Designing a nanobody against a thioredoxin family protein

How does a binder grip a surface where greasy and charged groups lie side by side? This site on a thioredoxin family protein from Heliobacteriaceae offers a tryptophan, a proline and several aliphatic side chains, with both acids and bases nearby. Covering nonpolar surface is generally favorable, but covering a charge costs it the water around it.

The target sequence is: MDLLRSSSFDKVIANHDVYVVKFYTNWCPDCIRTEKGFRELASAYGDKARFGTVDAEEAASLAQNHGVRGIPTVIVFRQGKEIKRLLSKDAKTKEQIDDFLQQVLI

The starting nanobody, numbered sequentially along its chain, is: QVQLQESGGGLVQPGGSLRLSCAASGFTDDYSYDSWVRQAPGEGREWVSSISLGDGTIYYADSVKGRFTIARDNVKNTLYLLMDSLKSDDTAVYYCARGWIRLFKESWGQGTQVTVSS

The two are predicted to dock like this:
Amino acid sequence: MDLLRSSSFDKVIANHDVYVVKFYTNWCPDCIRTEKGFRELASAYGDKARFGTVDAEEAASLAQNHGVRGIPTVIVFRQGKEIKRLLSKDAKTKEQIDDFLQQVLI
Amino acid sequence: QVQLQESGGGLVQPGGSLRLSCAASGFTDDYSYDSWVRQAPGEGREWVSSISLGDGTIYYADSVKGRFTIARDNVKNTLYLLMDSLKSDDTAVYYCARGWIRLFKESWGQGTQVTVSS
Repeated sequence: MDLLRSSSFDKVIANHDVYVVKFYTNWCPDCIRTEKGFRELASAYGDKARFGTVDAEEAASLAQNHGVRGIPTVIVFRQGKEIKRLLSKDAKTKEQIDDFLQQVLI
Repeated sequence: QVQLQESGGGLVQPGGSLRLSCAASGFTDDYSYDSWVRQAPGEGREWVSSISLGDGTIYYADSVKGRFTIARDNVKNTLYLLMDSLKSDDTAVYYCARGWIRLFKESWGQGTQVTVSS
């Protein structure tokens, strides 16, 4: 699972068929609760997508340019283009993120 | 600009109790959560507990569940951490933090030392 920086984000996303990104901050309660679960999902879906994370505090302009208004936010890209996102109100548990990934990836 | 000041740390025997306080001053509006985070010497920061402003939901790390209680006094603008059944593993500097989710920002206090002597 990749840690994405502002400088490499566009190149990394464009170089994969399907890419899943979680925007987070280190100490947001919902981000802490979903951290382990997202790593587990990255392993479980590794044959269908590449997974990465963005620290929205470090990369605030990147998060803002993608319209991220809450954390965590999960965005799925296909060939560099966003196809779906899961908003923070619906991304509070591993199960919610898993349900979203099933709908988008399978 | 917010300023956060922790107090209430000290030396305590195993099994003892302490109450930590974090007084907030300056700009304190529209924040999203308050947290306690600790750091033992030579270690990384470890999240302890949080309380969300909106719905008041309280979260604890597994290592402190049933022993620690987070509380907030909105009149005094003060965050508390009530620590019971203290262990040597709880020895650390304890920081309070306040987060603004929409701004992707956090502010931190200077910390207060808690030492649990064996």

All structures and binding effects here are computed, and however reasonable they look, none has been measured.

In the starting model, the binder's Tyr33, Val37, Arg45, Trp47, Glu106 and Trp108 surround target Trp27, while its Tyr33, Ser50 and Tyr59 meet target Pro29. From the binder's CDR3 loop, Ile101 rests on target Gly70 and Ile71, and Phe104 lies against a nonpolar patch formed by target Ala56, Ala60, Ala63, Val68 and Ile71. Each trial makes substitutions in the baseline, meaning the best nanobody so far.

What comes of changing serine 50 to leucine and phenylalanine 104 to valine? The pair is predicted to be harmful. Leucine adds bulk where the serine met target Pro29, and valine offers the nonpolar patch less surface than the ring did. Either could be responsible, and the variant has no reliable bound structure to settle it.

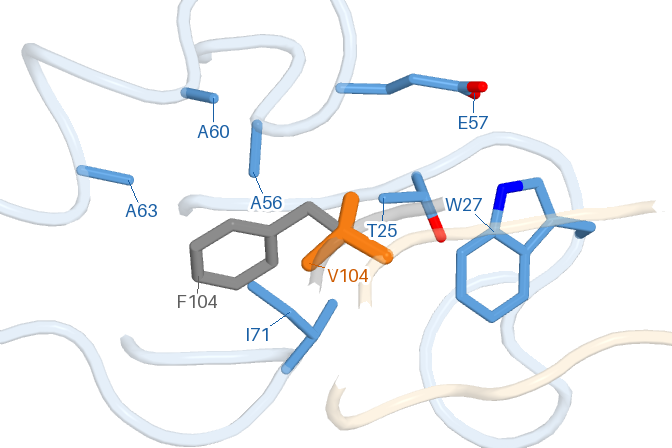
Phenylalanine 104 to valine, with the old side chain gray, the new one orange, and target residues including Trp27, Ala60 and Ile71 blue. Dashes in these pictures mark polar contacts in a single prediction; a bond that most other predictions lack is treated as absent in the text.

How does the design fare with serine 32 to alanine, tyrosine 33 to tryptophan and phenylalanine 104 to isoleucine? These are expected to hurt. Binder Ser32 has no consistent contact, whereas Tyr33 lies against target Trp27, Cys28 and Pro29. The new contacts are uncertain, but a larger ring there or the loss of the binder's Phe104 could spoil the fit.

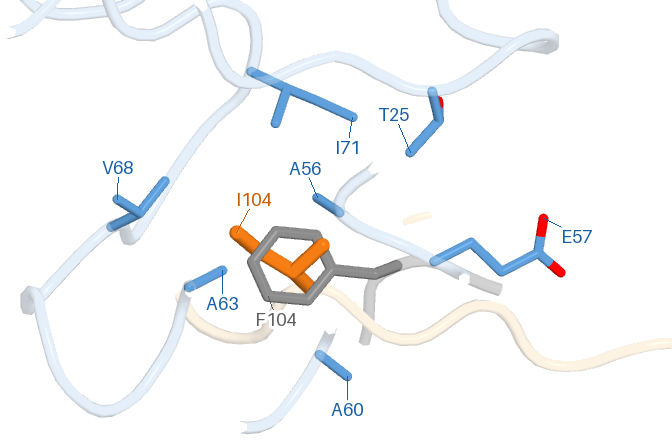
Phenylalanine 104 to isoleucine, beside target Ala56, Ala60, Ala63, Val68 and Ile71.

What if serine 50 to leucine accompanies phenylalanine 104 to isoleucine? This too is predicted to be deleterious, and the binder cannot be placed with confidence. Isoleucine is larger than valine, yet it does not rescue the combination. The target's patch may prefer a flat ring, or the leucine may crowd target Pro29.

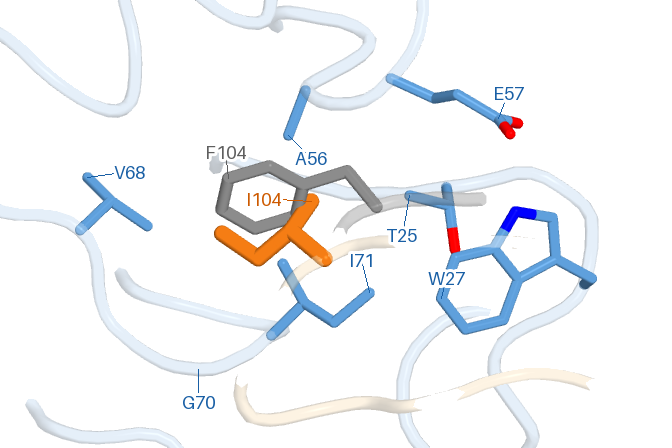
Phenylalanine 104 to isoleucine, with target Trp27, Ala56, Val68 and Ile71.

What about serine 50 to tyrosine, tyrosine 59 to phenylalanine and glutamate 106 to tyrosine? Together they are predicted to be harmful. The baseline holds binder Glu106 near target Glu57, a like charge, and binder Tyr59 against target Pro29 and Arg33. Any relief from removing the acid may be outweighed by two added rings or the lost hydroxyl, though no dependable structure shows this.

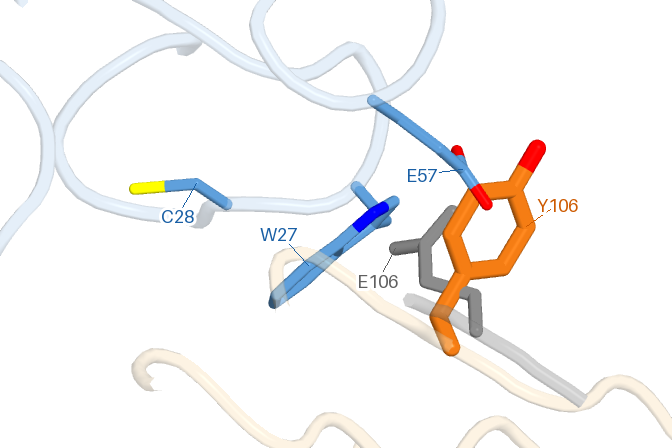
Glutamate 106 to tyrosine, near target Trp27, Cys28 and Glu57.

What follows from tyrosine 33 to aspartate, arginine 102 to glutamate and phenylalanine 104 to glycine? The set is expected to hurt. Binder Arg102 only grazes target Arg69, but the two rings cover the target's Trp27 region and nonpolar patch. Losing both is a plausible cause, although the variant's placement is unresolved.

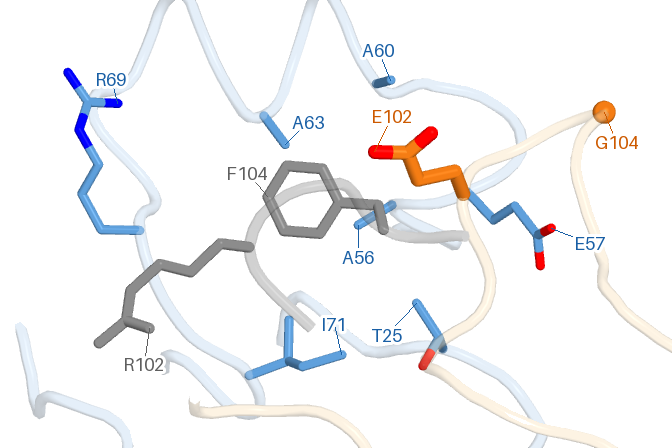
Phenylalanine 104 to glycine and arginine 102 to glutamate, overlaid on the baseline pose with target Ala60, Arg69 and Ile71.

Does isoleucine 101 to valine matter on its own? It is predicted to be neutral, and the baseline stays as it is. Valine reaches target Gly70 and Ile71 just as isoleucine does, which suggests that the extra carbon contributes little.

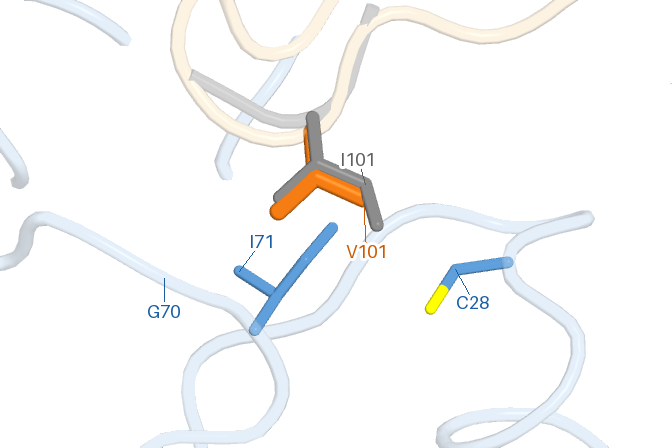
Isoleucine 101 to valine, beside target Cys28, Gly70 and Ile71.

How do serine 52 to threonine, tyrosine 59 to alanine and glutamate 106 to leucine work out? The combination is predicted to be deleterious. Binder Ser52 hardly reaches target Pro29, while alanine removes a ring that covered target Pro29 and Arg33. That loss may matter most, but without a trustworthy model of the complex, neither the threonine nor the leucine is cleared.

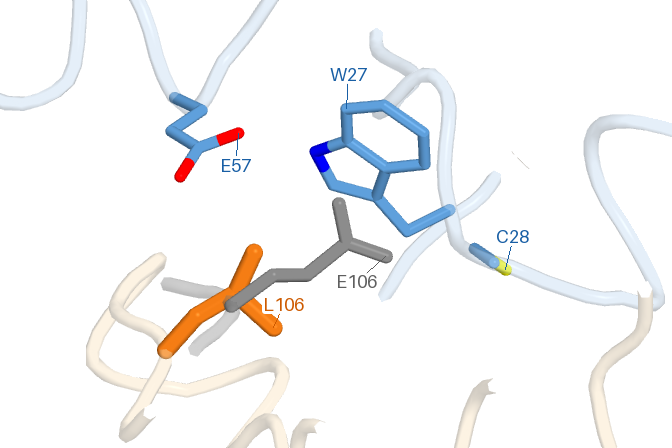
Glutamate 106 to leucine, near target Trp27, Cys28 and Glu57.

What happens with aspartate 30 to serine, isoleucine 101 to valine and glutamate 106 to arginine? They are predicted to be harmless but no improvement, so they are not kept. Binder Arg106 replaces the repulsion from target Glu57 with a salt bridge and hydrogen bonds to target Asn26. Binder Val101 trades target Gly70 for Trp27, and binder position 30 still has no steady contact. The nanobody also shifts, so that its Tyr33 leaves target Trp27 and Cys28 and its Val37 leaves that same tryptophan. These losses may cancel the polar gains.

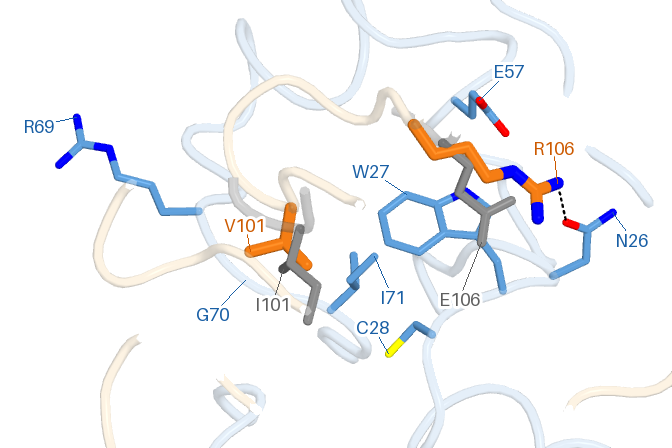
Glutamate 106 to arginine and isoleucine 101 to valine, with target Asn26, Trp27, Glu57 and Ile71.

What of serine 35 to aspartate with phenylalanine 104 to glycine? This pair is expected to hurt. A charge replaces a serine that brushes target Trp27, and glycine leaves no side chain for the nonpolar patch. No clear binding arrangement emerges to separate the effects.

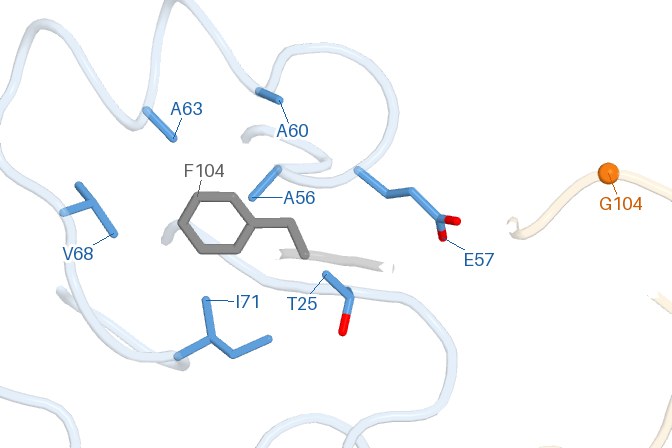
Phenylalanine 104 to glycine, overlaid on the baseline pose with target Ala56, Ala60, Ala63, Val68 and Ile71.

And serine 35 to aspartate alone? It is predicted to be harmful by itself. The serine's contact with target Trp27 is marginal, but an acid beside that ring may lose water without gaining a partner. This remains an inference, since the variant's contacts are unknown.

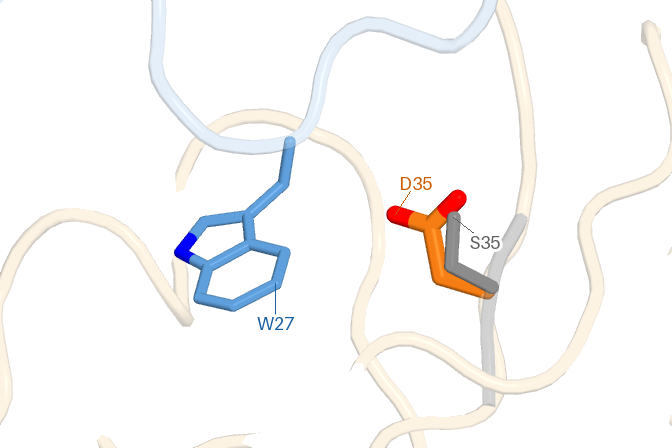
Serine 35 to aspartate, overlaid on the baseline pose beside target Trp27.

What results from serine 52 to arginine, tyrosine 59 to glycine and phenylalanine 104 to methionine? The three are predicted to be deleterious. One ring disappears from target Pro29 and Arg33, and another gives way to a flexible chain at the nonpolar patch. With the bound structure in doubt, the arginine's own effect cannot be read.

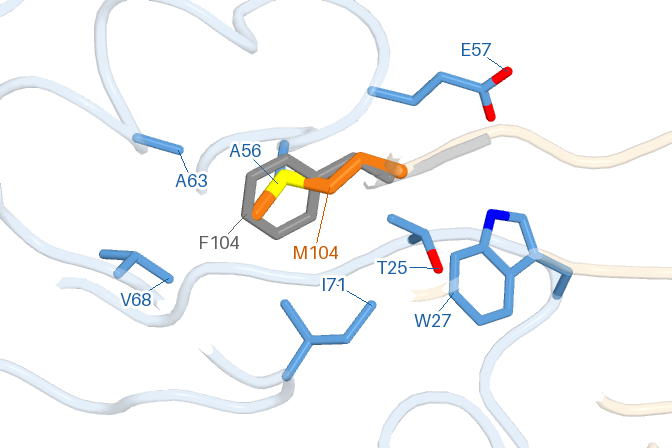
Phenylalanine 104 to methionine, with target Trp27, Ala56, Ala63, Val68 and Ile71.

What does phenylalanine 104 to arginine do alone? It is expected to hurt. The variant finds no convincing placement, and the likely reason is that the target's alanines, valine and isoleucine suit a hydrophobic ring and offer nothing to satisfy a charge.

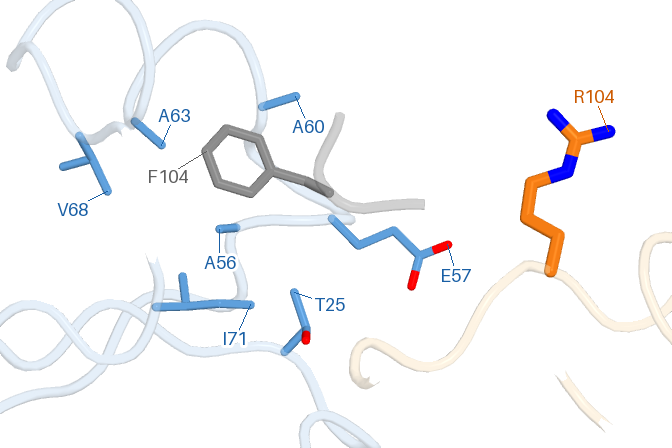
Phenylalanine 104 to arginine, overlaid on the baseline pose with target Ala56, Glu57, Ala60, Val68 and Ile71.

How about aspartate 29 to phenylalanine, tryptophan 100 to glutamate and glutamate 106 to glutamine? They are predicted to be highly beneficial, and all three enter the baseline. Binder Gln106 stays against target Trp27 and makes a backbone hydrogen bond with target Glu57 in place of the charge conflict. Binder Glu100 skims target Trp27, where the old tryptophan had no steady contact, and binder position 29 makes none before or after.

The nanobody also moves, bringing its Ile101 onto target Trp27 and taking its Val37, Arg45 and Trp47 off that ring. Glutamine is an attractive explanation, but it is not tested alone, and earlier combinations that removed the same acid brought no gain.

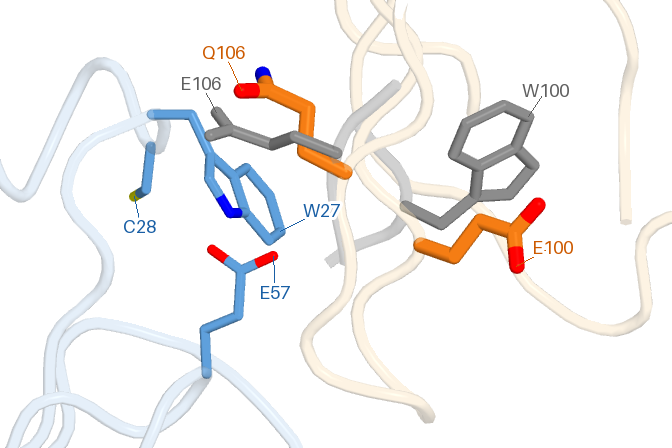
Glutamate 106 to glutamine and tryptophan 100 to glutamate, near target Trp27, Cys28 and Glu57.

Where do glycine 99 to valine, arginine 102 to threonine and glutamine 106 to methionine lead? They are expected to hurt badly. In the baseline, binder Gly99 and Arg102 lightly touch target Trp27 and Gln64, respectively. Valine might restrict the loop, and methionine might disturb the hydrogen bond to target Glu57, but the new geometry is too uncertain to tell.

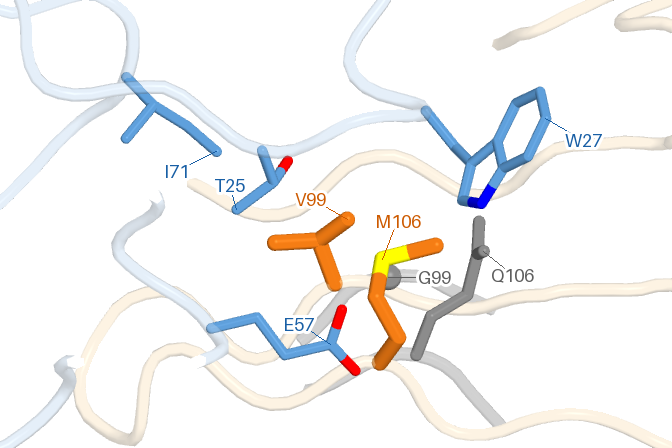
Glutamine 106 to methionine and glycine 99 to valine, with target Thr25, Trp27, Glu57 and Ile71.

What is the effect of serine 50 to leucine, glutamate 100 to tyrosine and isoleucine 101 to glutamate? This set is predicted to be very harmful and yields no reliable complex. Binder Ile101 lay against target Trp27, Gly70 and Ile71, probably a poor setting for an acid. The tyrosine may share the blame, as may the leucine, which has appeared only in losing combinations.

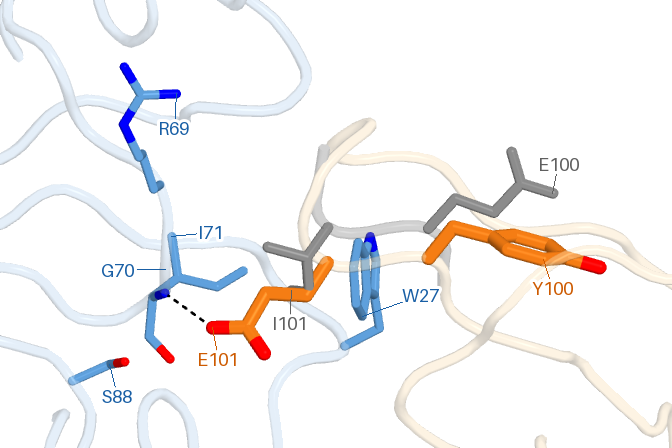
Isoleucine 101 to glutamate and glutamate 100 to tyrosine, with target Trp27, Arg69, Gly70 and Ile71.

What if serine 52 to arginine is paired with isoleucine 101 to valine? The pair is predicted to be helpful, and both are carried forward. The serine had no steady contact in this baseline, whereas binder Arg52 forms a salt bridge with target Asp30, despite lying near target Lys92. Valine keeps the contacts with target Trp27, Gly70 and Ile71. Its earlier neutrality points to arginine as the likelier contributor, though that test used a different baseline.

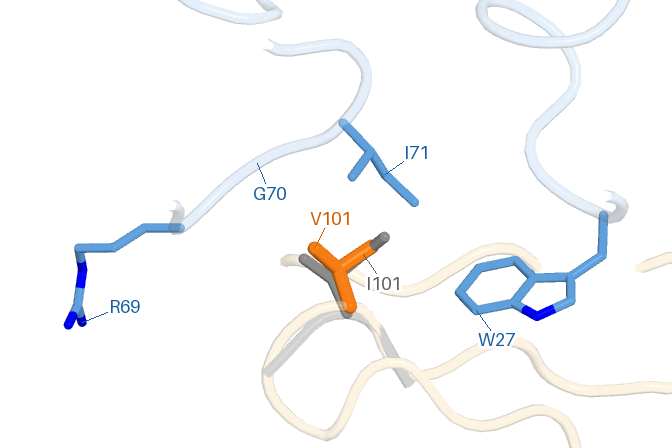
Isoleucine 101 to valine, beside target Trp27, Arg69, Gly70 and Ile71.

Does leucine 103 to threonine make a difference? It is expected to help, and it joins the baseline. Both side chains only graze target Ala60, so their own contacts do not explain the gain. Elsewhere, binder Phe104 gains contact with target Thr25 and a backbone hydrogen bond to target Trp27, while binder Trp47 settles against target Ile32. Threonine may let the loop seat better.

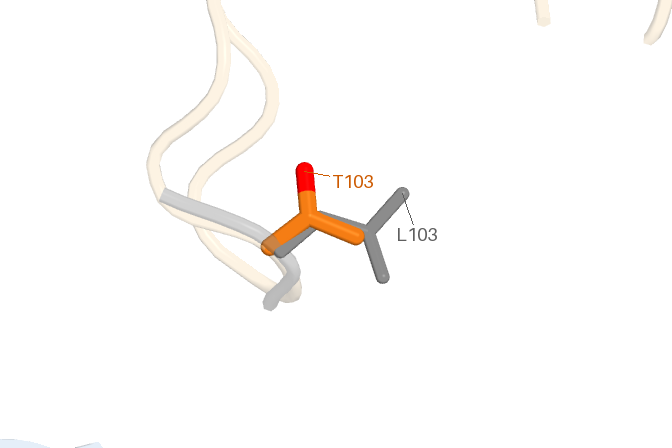
Leucine 103 to threonine, with no target residue near enough to be drawn.

How does tyrosine 59 to glutamate turn out? It is predicted to be strongly deleterious. The tyrosine lay against target Pro29, Asp30 and Arg33 and hydrogen bonded to that aspartate. Glutamate keeps the proline contact and forms a salt bridge with target Arg33, but it puts a like charge beside target Asp30. The binder also loses its Arg52 salt bridge and its Phe104 backbone hydrogen bond, apparently more than the new ion pair repays.

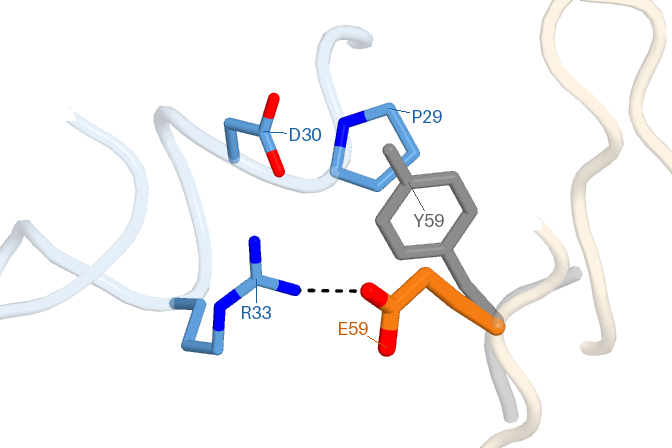
Tyrosine 59 to glutamate, beside target Pro29, Asp30 and Arg33.

What comes of arginine 52 to glutamine with glutamine 106 to tyrosine? They are expected to hurt, so the baseline stands. Binder Gln52 gives up the salt bridge to target Asp30 and merely brushes target Lys92. Binder Tyr106 still meets target Trp27 but lacks the hydrogen bond to target Glu57. The binder's Trp47, Val101 and Phe104 also lose target Ile32, Trp27 and Thr25, respectively. A new salt bridge from binder Asp55 to target Lys92 and a backbone hydrogen bond from binder Arg102 to target Gln64 seem insufficient to compensate.

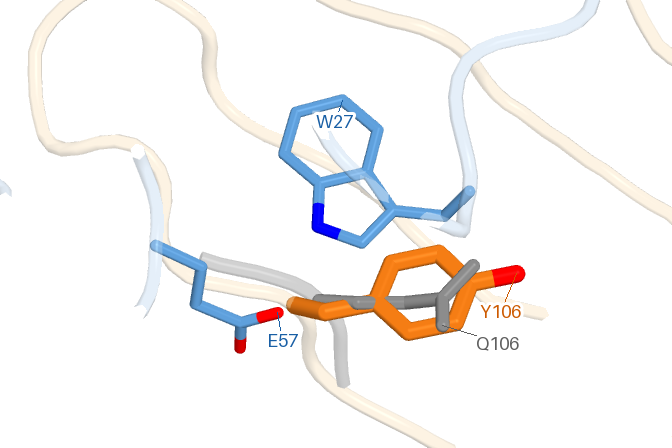
Glutamine 106 to tyrosine, near target Trp27 and Glu57.

The best design overall carries aspartate 29 to phenylalanine, serine 52 to arginine, tryptophan 100 to glutamate, isoleucine 101 to valine, leucine 103 to threonine and glutamate 106 to glutamine. It is predicted to be far better than the start, with moderate confidence in the modelled interface.

Its sequence is: QVQLQESGGGLVQPGGSLRLSCAASGFTFDYSYDSWVRQAPGEGREWVSSIRLGDGTIYYADSVKGRFTIARDNVKNTLYLLMDSLKSDDTAVYYCARGEVRTFKQSWGQGTQVTVSS

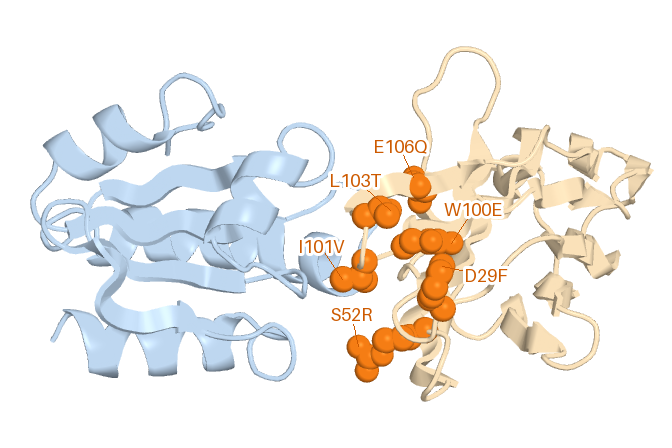
The whole final complex, with the target pale blue, the binder pale orange and the side chains that differ from the start as orange spheres.

What, then, does this target want from a binder? In CDR3, the predictions favor phenylalanine at 104 for the nonpolar patch, valine or isoleucine at 101 against target Trp27 and Ile71, and threonine over leucine at 103. They also favor uncharged, polar glutamine at 106 beside target Glu57, at least in company with binder Phe29 and Glu100. Around target Pro29, the favored design keeps the binder's aromatic Tyr33, Trp47 and Tyr59 and its small Ser50, with Tyr59 and Arg52 together engaging target Asp30.

The predictions most clearly disfavor an acid at binder position 35 or 59 and arginine at 104. Combinations that enlarge position 50 or remove the ring at 104 also fare poorly. A new salt bridge appears worthwhile only when the surrounding packing and hydrogen bonds survive.